# Mutations in an antibody Fv directed at a YgiT family zinc finger protein

Target, a YgiT family zinc finger protein: MKEQQIHWCDKCNKEVQFEEDKHFIERDETLTFKGETVTVIGAKIPVCHVCNNEITDEKLDTKIMQSAIKLWEEKTGKRFK

Starting heavy (HC) and light (LC) chains, each numbered sequentially: VH: QVQLVQSGAEVKKPGSSVKVSCKASGGNFKTYFTSWVRQAPGQGLEWMGWILALRNVTNYAQKFQGRVIITADESSNTAYMELNSLKSEDTAVYYCAKAGRFVRDNPSRQLIGGLYIWGQGTMVTVSS VL: DIVLTQTPLSLPVSLGDQASISCRSSQSLVDSDGNILLHWYLQKPGQSPKLLIYKVSNRFSGVPDRFSGSGSGTDFTLKISRVEAEDLGVYFCSQDDDDMQLTFGAGTKLELK

The two are predicted to dock like this:
């Protein structure tokens, strides 16, 4: 039994329950760092299960950001510092 | 709802240091850029630097390089700005501000730039 | 360092007027991917700044459609089609450069005549 997570949804204007294995959509996310653009393929974007509005989740957002930084480092040959 | 709450006003003597805190409530702290911006009385906005806690990476404005130290504590969702060797011209309101998680209404998604959540500001007065 | 020059520094208006505020950069703000990271903020008296427009022309959530941004290269404009009392305050433009350094314009105070 997984612990229940509670997240805020701006569109519903209330707290909603969240399960990281269920409450996401997949899409490619394009991010720009220091003038260089990268795309995270198949990013899992946390969403409200009630209205599908995009919301914040620490684990999913961390995976997206870490993937983006890694892609940026590969593209530029630099370390993100 | 996401908020940034800053520490209280401080009165300092020249030559001392100040450390202002900025606690983020709600939402993901470590994947956002936290900027520090100051405003002297009656003056404009002056960017000081940012931190990305996820990678413990900082970037400072040239004017403050060597005097400012920006840090973050992930366990408390708190960013700090320390300004050393204070002078009377450092008298200002100091703001923390959160930069772009994702600006999803725009086809180019930027993580830095738009400072869309601001703390209430911390007045720092430097006087003899 | 990129310098943003705002004009005018003070803009007296009557309620209902159209207002136009200029922000001029010392060099082109177009990055290598064609993005222009030019933003506008409003600071009302006694308040923290608030984001109005990001990336030249995109209204932030909750910003009325009487606010519009335009421009390219080095020249950018914020327009207010009909000034309301809640629009009074100081407007700042800002930019993020390729090194992720931020700068602000000096501000334009929108005030009643």
């Amino acid at each position: 039994m997984k612990e229940q997570q509670i997240h805020w949804c701006d569109k519903c204007n209330k707290e909603v329950q969240f399960e990281e294995d269920k409450h996401f959509i997949e899409r490619d996310e394009t991010l720009t760092f220091k003038g260089e653009t990268v795309t995270v393929i198949g990013a899992k974007i946390p969403v409200c299960h009630v209205c599908n509005n995009e919301i914040t989740d620490e684990k999913l957002d961390t995976k997206i950001m870490q993937s983006a930084i890694k892609l940026w480092e590969e593209k530029t040959g630099k370390r993100f510092k | 709802q996401v908020q940034l709450v800053q520490s209280g006003a401080e009165v300092k003597k020249p030559g001392s240091s100040v450390k202002v805190s900025c606690k983020a409530s709600g939402g993901n702290f470590k994947t956002y850029f936290t900027s520090w911006v100051r405003q002297a009385p009656g003056q404009g906005l002056e960017w000081m630097g940012w931190i990305l806690a996820l990678r413990n990476v900082t970037n400072y404005a040239q004017k403050f390089q060597g005097r400012v130290i920006i840090t973050a504590d992930e366990s408390s969702n708190t960013a700090y700005m320390e300004l050393n060797s204070l002078k009377s011209e450092d008298t200002a309101v100091y703001y923390c501000a959160k930069a772009g998680r994702f600006v999803r209404d725009n086809p180019s998604r930027q993580l830095i730039g738009g400072l869309y959540i601001w703390g209430q500001g911390t007045m720092v007065t430097v006087s003899s | 360092d990129i310098v943003l020059t705002q004009t005018p520094l003070s803009l007296p208006v009557s309620l209902g007027d159209q207002a136009s505020i200029s922000c001029r950069s010392s060099q082109s703000l177009v990055d290598s991917d064609g993005n222009i990271l030019l933003h506008w903020y409003l600071q009302k008296p006694g308040q923290s700044p608030k984001l109005l427009i990001y990336k030249v022309s995109n209204r932030f959530s909750g910003v009325p459609d009487r606010f519009s941004g335009s421009g390219s290269g080095t020249d950018f404009t914020l327009k207010i089609s009909r000034v309301e009392a809640e629009d009074l305050g100081v407007y700042f433009c800002s930019q993020d450069d390729d090194d992720m350094q931020l700068t602000f314009g000096a501000g334009t105070k929108l005030e009643l005549k």

All structures and binding effects described here are computed, not measured.

Variant 1. The prediction for HC arginine 55 to valine with LC aspartate 33 to asparagine is, in a word, worse. In the starting design, the first incumbent, HC Arg55 (CDR-H2) lies against target Ile69 and forms a salt bridge with Glu73, while LC Asp33 (CDR-L1) hydrogen-bonds to target Thr37. Valine cannot keep the bridge, but the variant has no reliable pose and the two effects cannot be separated.

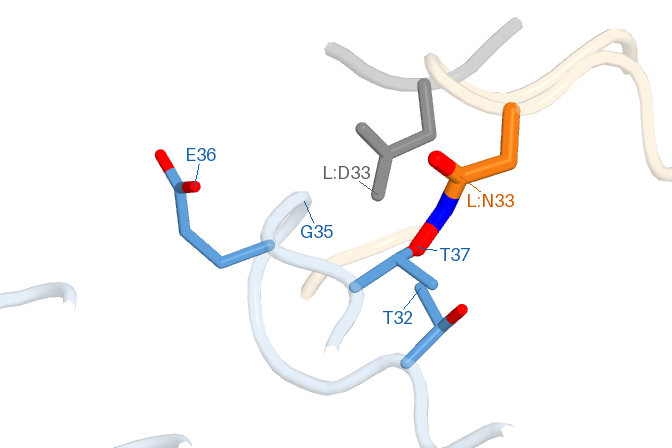
LC aspartate 33 to asparagine near target Thr32, Gly35 and Thr37, with the old side chain gray, the new one orange and the target blue. The close-ups each come from a single predicted structure, whose polar contacts are dashed; the text counts only contacts that most of the models share.

Variant 2. The variant combining HC leucine 54 to phenylalanine and valine 57 to glutamate is predicted to lose much affinity. These CDR-H2 residues meet target Met65 and Gln66, and Phe80 and Lys81, respectively. No dependable pose emerges. A ring may crowd the target helix, or a carboxylate may sit poorly against its Phe80.

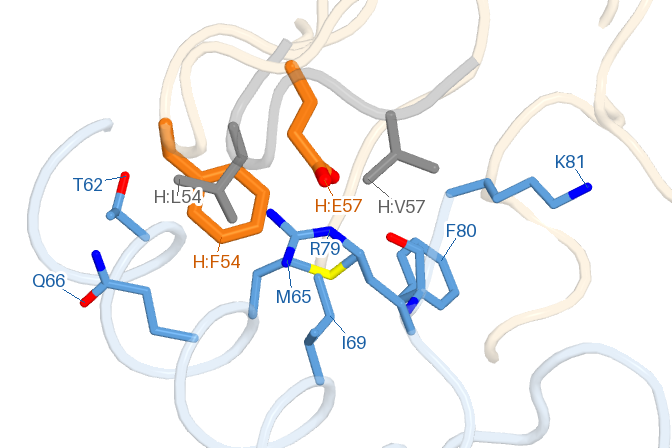
HC leucine 54 to phenylalanine and valine 57 to glutamate near target Met65, Gln66, Phe80 and Lys81.

Variant 3. Status of HC leucine 54 to glycine with arginine 104 to tyrosine: predicted affinity falls far below the incumbent's. Glycine removes the side chain that rests on target Met65, and tyrosine removes the CDR-H3 charge that pairs with target Glu54. Either loss could explain why the complex cannot be modelled confidently.

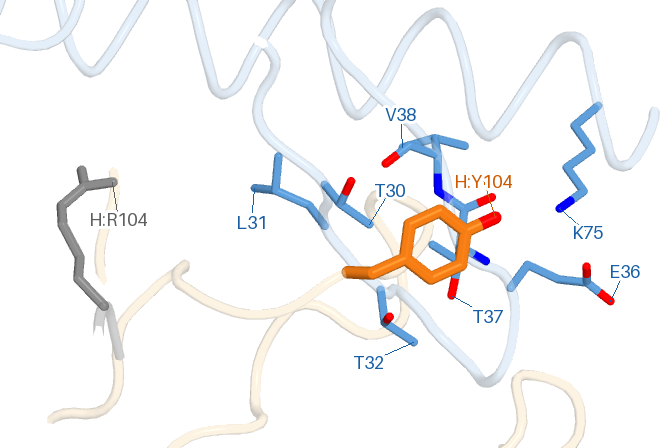
HC arginine 104 to tyrosine, overlaid on the earlier pose, with target Thr30, Leu31 and Thr32.

Variant 4. In this binder, HC threonine 31 to lysine with phenylalanine 33 to valine sharply reduces predicted binding. Within CDR-H1, Thr31 sits against target Thr62, and Phe33 grazes target Met65 and Phe80. The new pose is uncertain, but lysine may be too long for the first site or valine too short for the second.

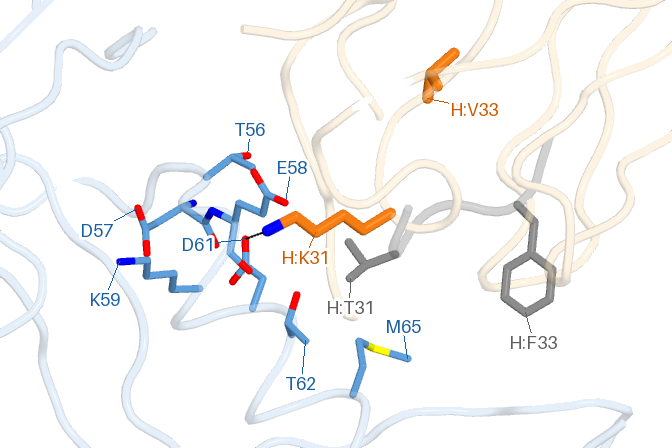
HC threonine 31 to lysine and phenylalanine 33 to valine near target Asp61, Thr62 and Met65.

Variant 5. In brief, HC lysine 30 to tyrosine with leucine 54 to isoleucine is predicted to be far worse. HC Lys30 (CDR-H1) touches target Thr62 and forms a salt bridge with Glu58, which tyrosine cannot reproduce. Isoleucine stays hydrophobic but branches nearer the backbone, possibly spoiling the fit on target Met65. No trustworthy pose is available to test either idea.

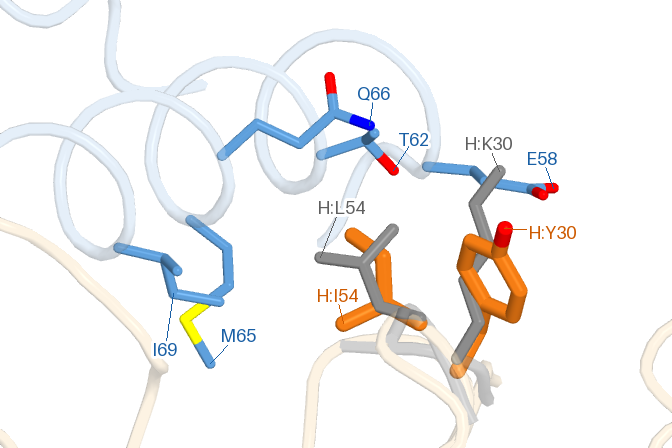
HC lysine 30 to tyrosine and leucine 54 to isoleucine, overlaid on the earlier pose, near target Glu58, Thr62, Met65 and Gln66.

Variant 6. The HC glutamine 110 to lysine variant is expected to lose much affinity. In CDR-H3, Gln110 rests on and hydrogen-bonds to Thr32 of a target strand, whereas the lysine variant finds no settled pose. Lysine cannot accept a hydrogen bond, and its charge may disturb a loop that already carries several arginines.

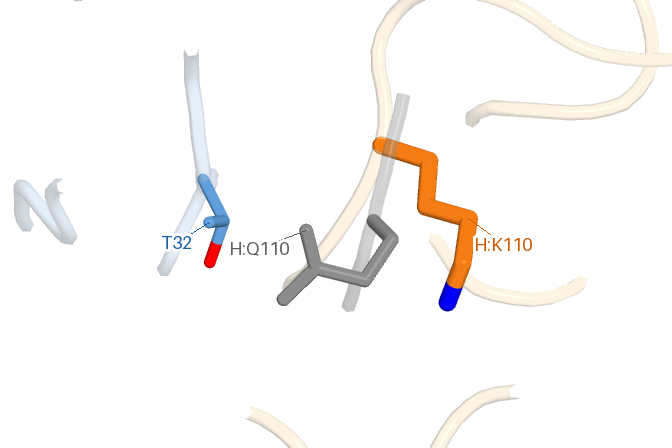
HC glutamine 110 to lysine beside target Thr32.

Variant 7. Status of HC glycine 27 to threonine with phenylalanine 33 to isoleucine: computed affinity drops steeply. These CDR-H1 residues only brush the target, the glycine at Thr56 and the phenylalanine at Met65 and Phe80, so contacts explain little. The variant cannot be placed reliably, perhaps because the loop's shape depends on a flexible glycine or an aromatic ring.

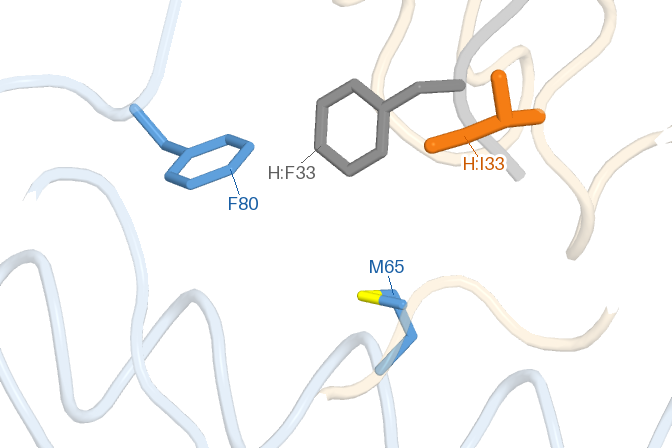
HC phenylalanine 33 to isoleucine near target Met65 and Phe80.

Variant 8. In this binder, LC aspartate 96 to glutamate boosts predicted binding, and the variant becomes the incumbent. Neither side chain at this CDR-L3 position contacts the target consistently. Elsewhere, HC Arg101 gains packing on target Phe33 and loses its salt bridge with Asp61, while HC Leu52 leaves target Phe80. The benefit is presumably indirect, and these shifts do not clearly account for it.

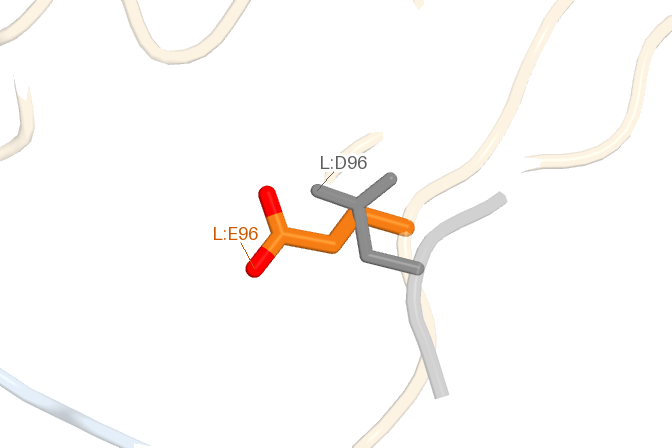
LC aspartate 96 to glutamate, with no target residue close enough to be drawn.

Variant 9. The predicted verdict on HC threonine 31 to glutamine with leucine 52 to isoleucine is much worse. HC Thr31 contacts target Thr62, and HC Leu52 (CDR-H2) contacts Met65 on the same helix. No credible pose results, which may mean that this surface tolerates little extra length or altered branching.

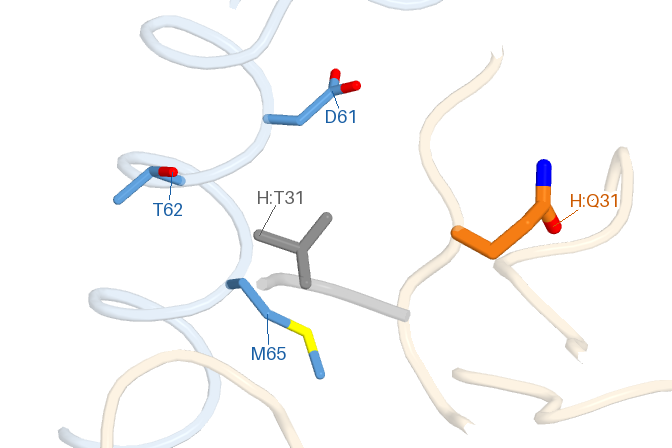
HC threonine 31 to glutamine, overlaid on the earlier pose, near target Asp61, Thr62 and Met65.

Variant 10. The variant pairing HC arginine 109 to threonine with LC aspartate 33 to asparagine is predicted to gain affinity, and both mutations are kept. HC Arg109 (CDR-H3) only skims target Asn53 and Glu54, and threonine makes no lasting contact. LC Asp33 hydrogen-bonds to target Thr32 and Thr37, whereas asparagine bonds to Thr37 and the Gly35 backbone, plausibly because its amide can donate a hydrogen. HC Arg104 also gains a salt bridge with target Asp61, and HC Arg101 a hydrogen bond to the target Thr32 backbone. Neither mutation can be credited alone.

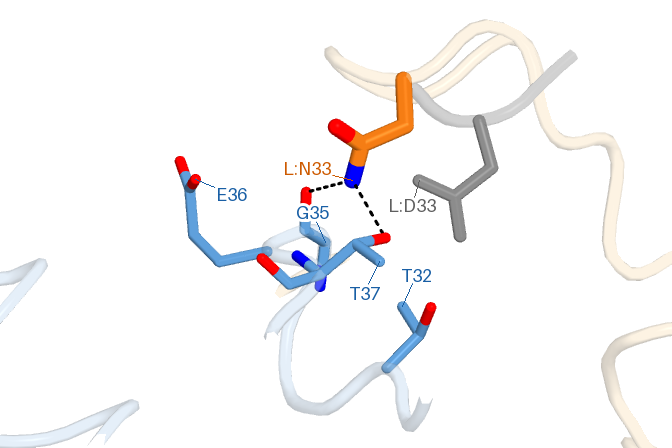
LC aspartate 33 to asparagine near target Thr32, Gly35 and Thr37.

Variant 11. Status of LC aspartate 99 to leucine: modelled affinity is greatly diminished. Both side chains at this CDR-L3 position make only glancing contact with target Lys34. The pose nevertheless shifts, with HC Phe33 leaving target Phe80 and HC Arg101 leaving target Thr32 and Phe33. The carboxylate may help orient the binder through attraction to the lysine.

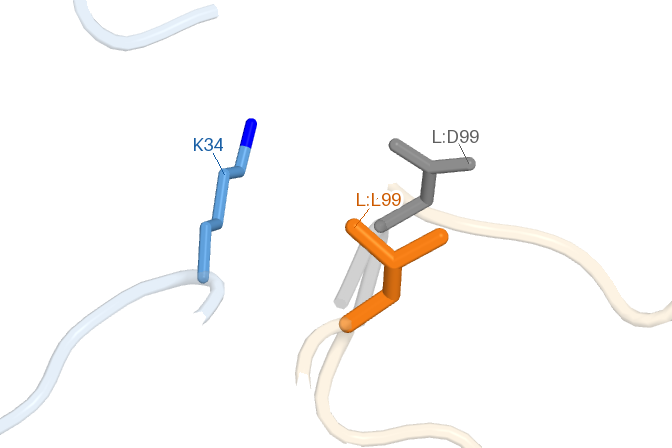
LC aspartate 99 to leucine beside target Lys34.

Variant 12. In this binder, HC glutamine 110 to lysine with leucine 111 to serine strongly reduces predicted binding. Neither CDR-H3 residue has a persistent target contact in the incumbent, and the variant's pose is unresolved. Together with variant 6, this suggests that lysine upsets the loop beyond costing a hydrogen bond, although serine may contribute.

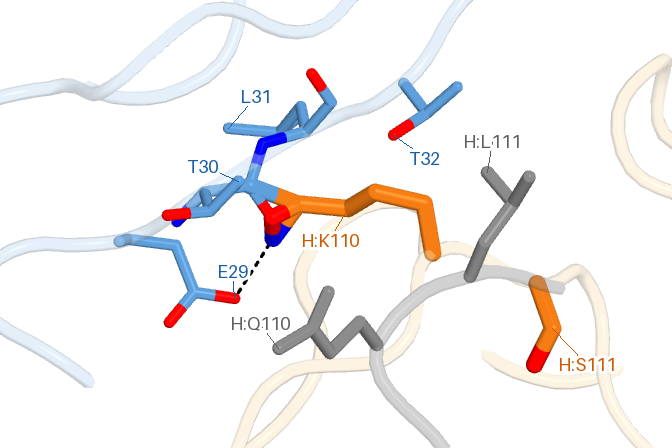
HC glutamine 110 to lysine and leucine 111 to serine near target Glu29, Thr30, Leu31 and Thr32.

Variant 13. Put in a word, the prediction for LC asparagine 33 to isoleucine is worse. Isoleucine rests against target Thr32 and Thr37 but gives up the hydrogen bonds to Thr37 and the Gly35 backbone. Nonpolar contact appears to be a poor substitute at this polar site.

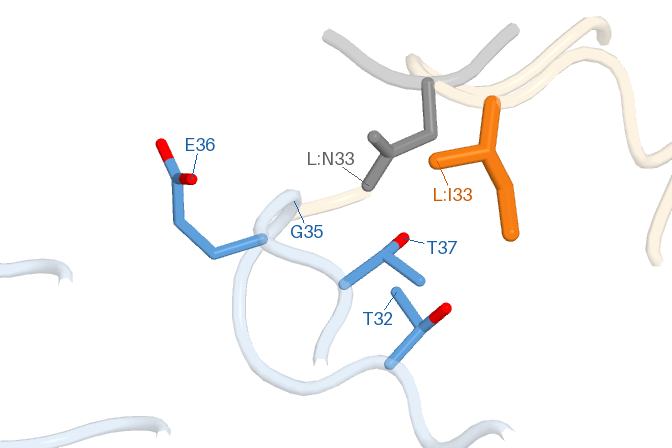
LC asparagine 33 to isoleucine near target Thr32, Gly35 and Thr37.

Variant 14. The variant carrying HC asparagine 28 to threonine and arginine 55 to valine is expected to lose affinity. In CDR-H1, Thr28 keeps contact with target Glu58 but loses Thr56 and the hydrogen bond to Asp61. HC Val55 touches target Ile69 and Phe80 but forfeits the Glu73 salt bridge and a hydrogen bond to Gln66. The pose shifts, and new backbone hydrogen bonds from LC Asp98 to target Lys34 and Gly35 apparently fail to compensate.

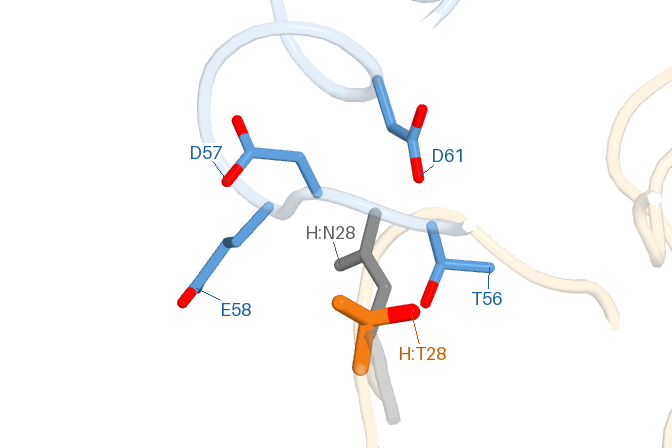
HC asparagine 28 to threonine near target Thr56, Asp57, Glu58 and Asp61.

Variant 15. Status of HC asparagine 28 to threonine with glycine 100 to serine: predicted affinity improves, and both mutations enter the incumbent. HC Thr28 drops the hydrogen bond to target Asp61 but lies along Thr56, Asp57 and Glu58. HC position 100 stays free of steady contacts, though serine may stiffen CDR-H3. The credit cannot be divided, but the result points to HC Val55, also present in variant 1, as the likelier liability in variant 14.

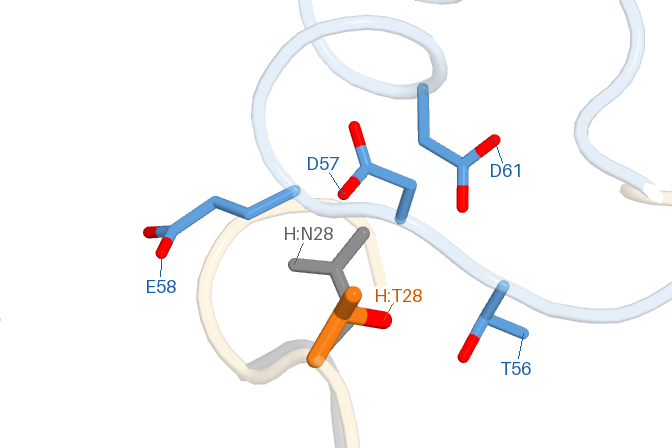
HC asparagine 28 to threonine beside target Thr56, Asp57, Glu58 and Asp61.

Variant 16. In this binder, HC phenylalanine 33 to threonine with phenylalanine 102 to glutamine reduces predicted binding. HC Phe33 packs against target Phe33 and Phe80, while HC Phe102 (CDR-H3) covers target Leu31, Asp61, Ile64 and Met65. In the shifted pose, threonine has no stable contact and glutamine reaches only target Ile55. Polar side chains probably serve this largely hydrophobic surface poorly.

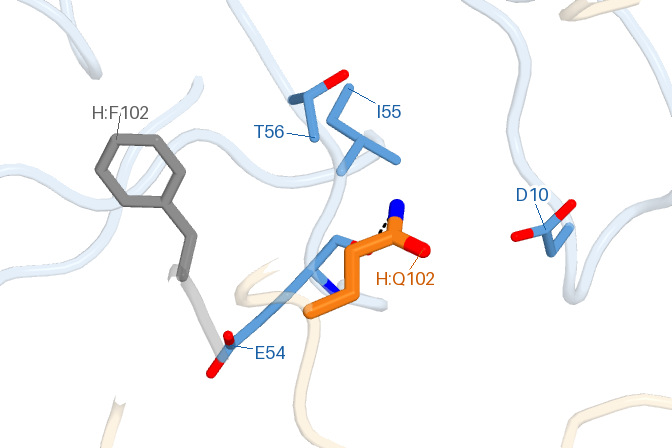
HC phenylalanine 102 to glutamine, with the old binder overlaid on the new pose, near target Glu54, Ile55 and Thr56.

Variant 15 is the best design overall, with a confidently modelled interface and predicted binding far better than at the start. It carries HC Thr28, Ser100 and Thr109, and LC Asn33 and Glu96.

Final sequences: VH: QVQLVQSGAEVKKPGSSVKVSCKASGGTFKTYFTSWVRQAPGQGLEWMGWILALRNVTNYAQKFQGRVIITADESSNTAYMELNSLKSEDTAVYYCAKASRFVRDNPSTQLIGGLYIWGQGTMVTVSS VL: DIVLTQTPLSLPVSLGDQASISCRSSQSLVDSNGNILLHWYLQKPGQSPKLLIYKVSNRFSGVPDRFSGSGSGTDFTLKISRVEAEDLGVYFCSQEDDDMQLTFGAGTKLELK

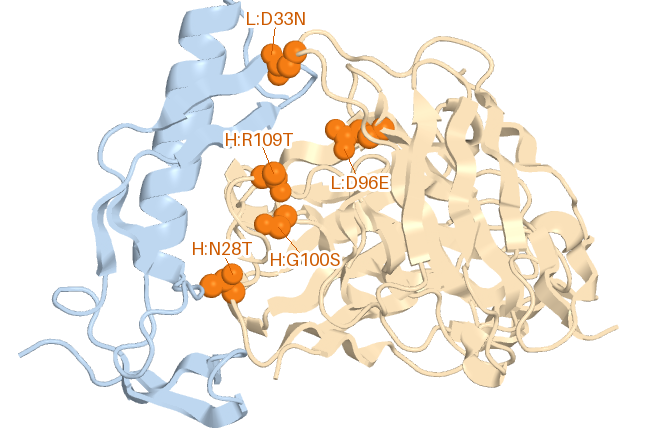
The final complex, with the target pale blue, the binder pale orange and side chains that differ from the start as orange spheres.

The predictions favor hydrophobic cover of target Leu31, Phe33, Ile64, Met65 and Phe80, supplied by aromatic rings at HC 33 and 102, leucine at HC 54 and valine at HC 57. Around this patch they favor arginine at HC 55 for target Glu73 and at HC 104 for target Glu29 and Asp61. Threonines at HC 28 and 31 and lysine at HC 30 suit the target surface from Thr56 to Thr62, while LC 33 prefers a hydrogen-bonding side chain for target Gly35 and Thr37.

The clearest mutations to avoid, each tested alone, are lysine at HC 110, leucine in place of the acidic LC 99, and isoleucine at LC 33. Paired mutations suggest, less directly, that the predictions also disfavor lengthening HC 31, reshaping HC 54, or removing the rings and arginines that meet the target.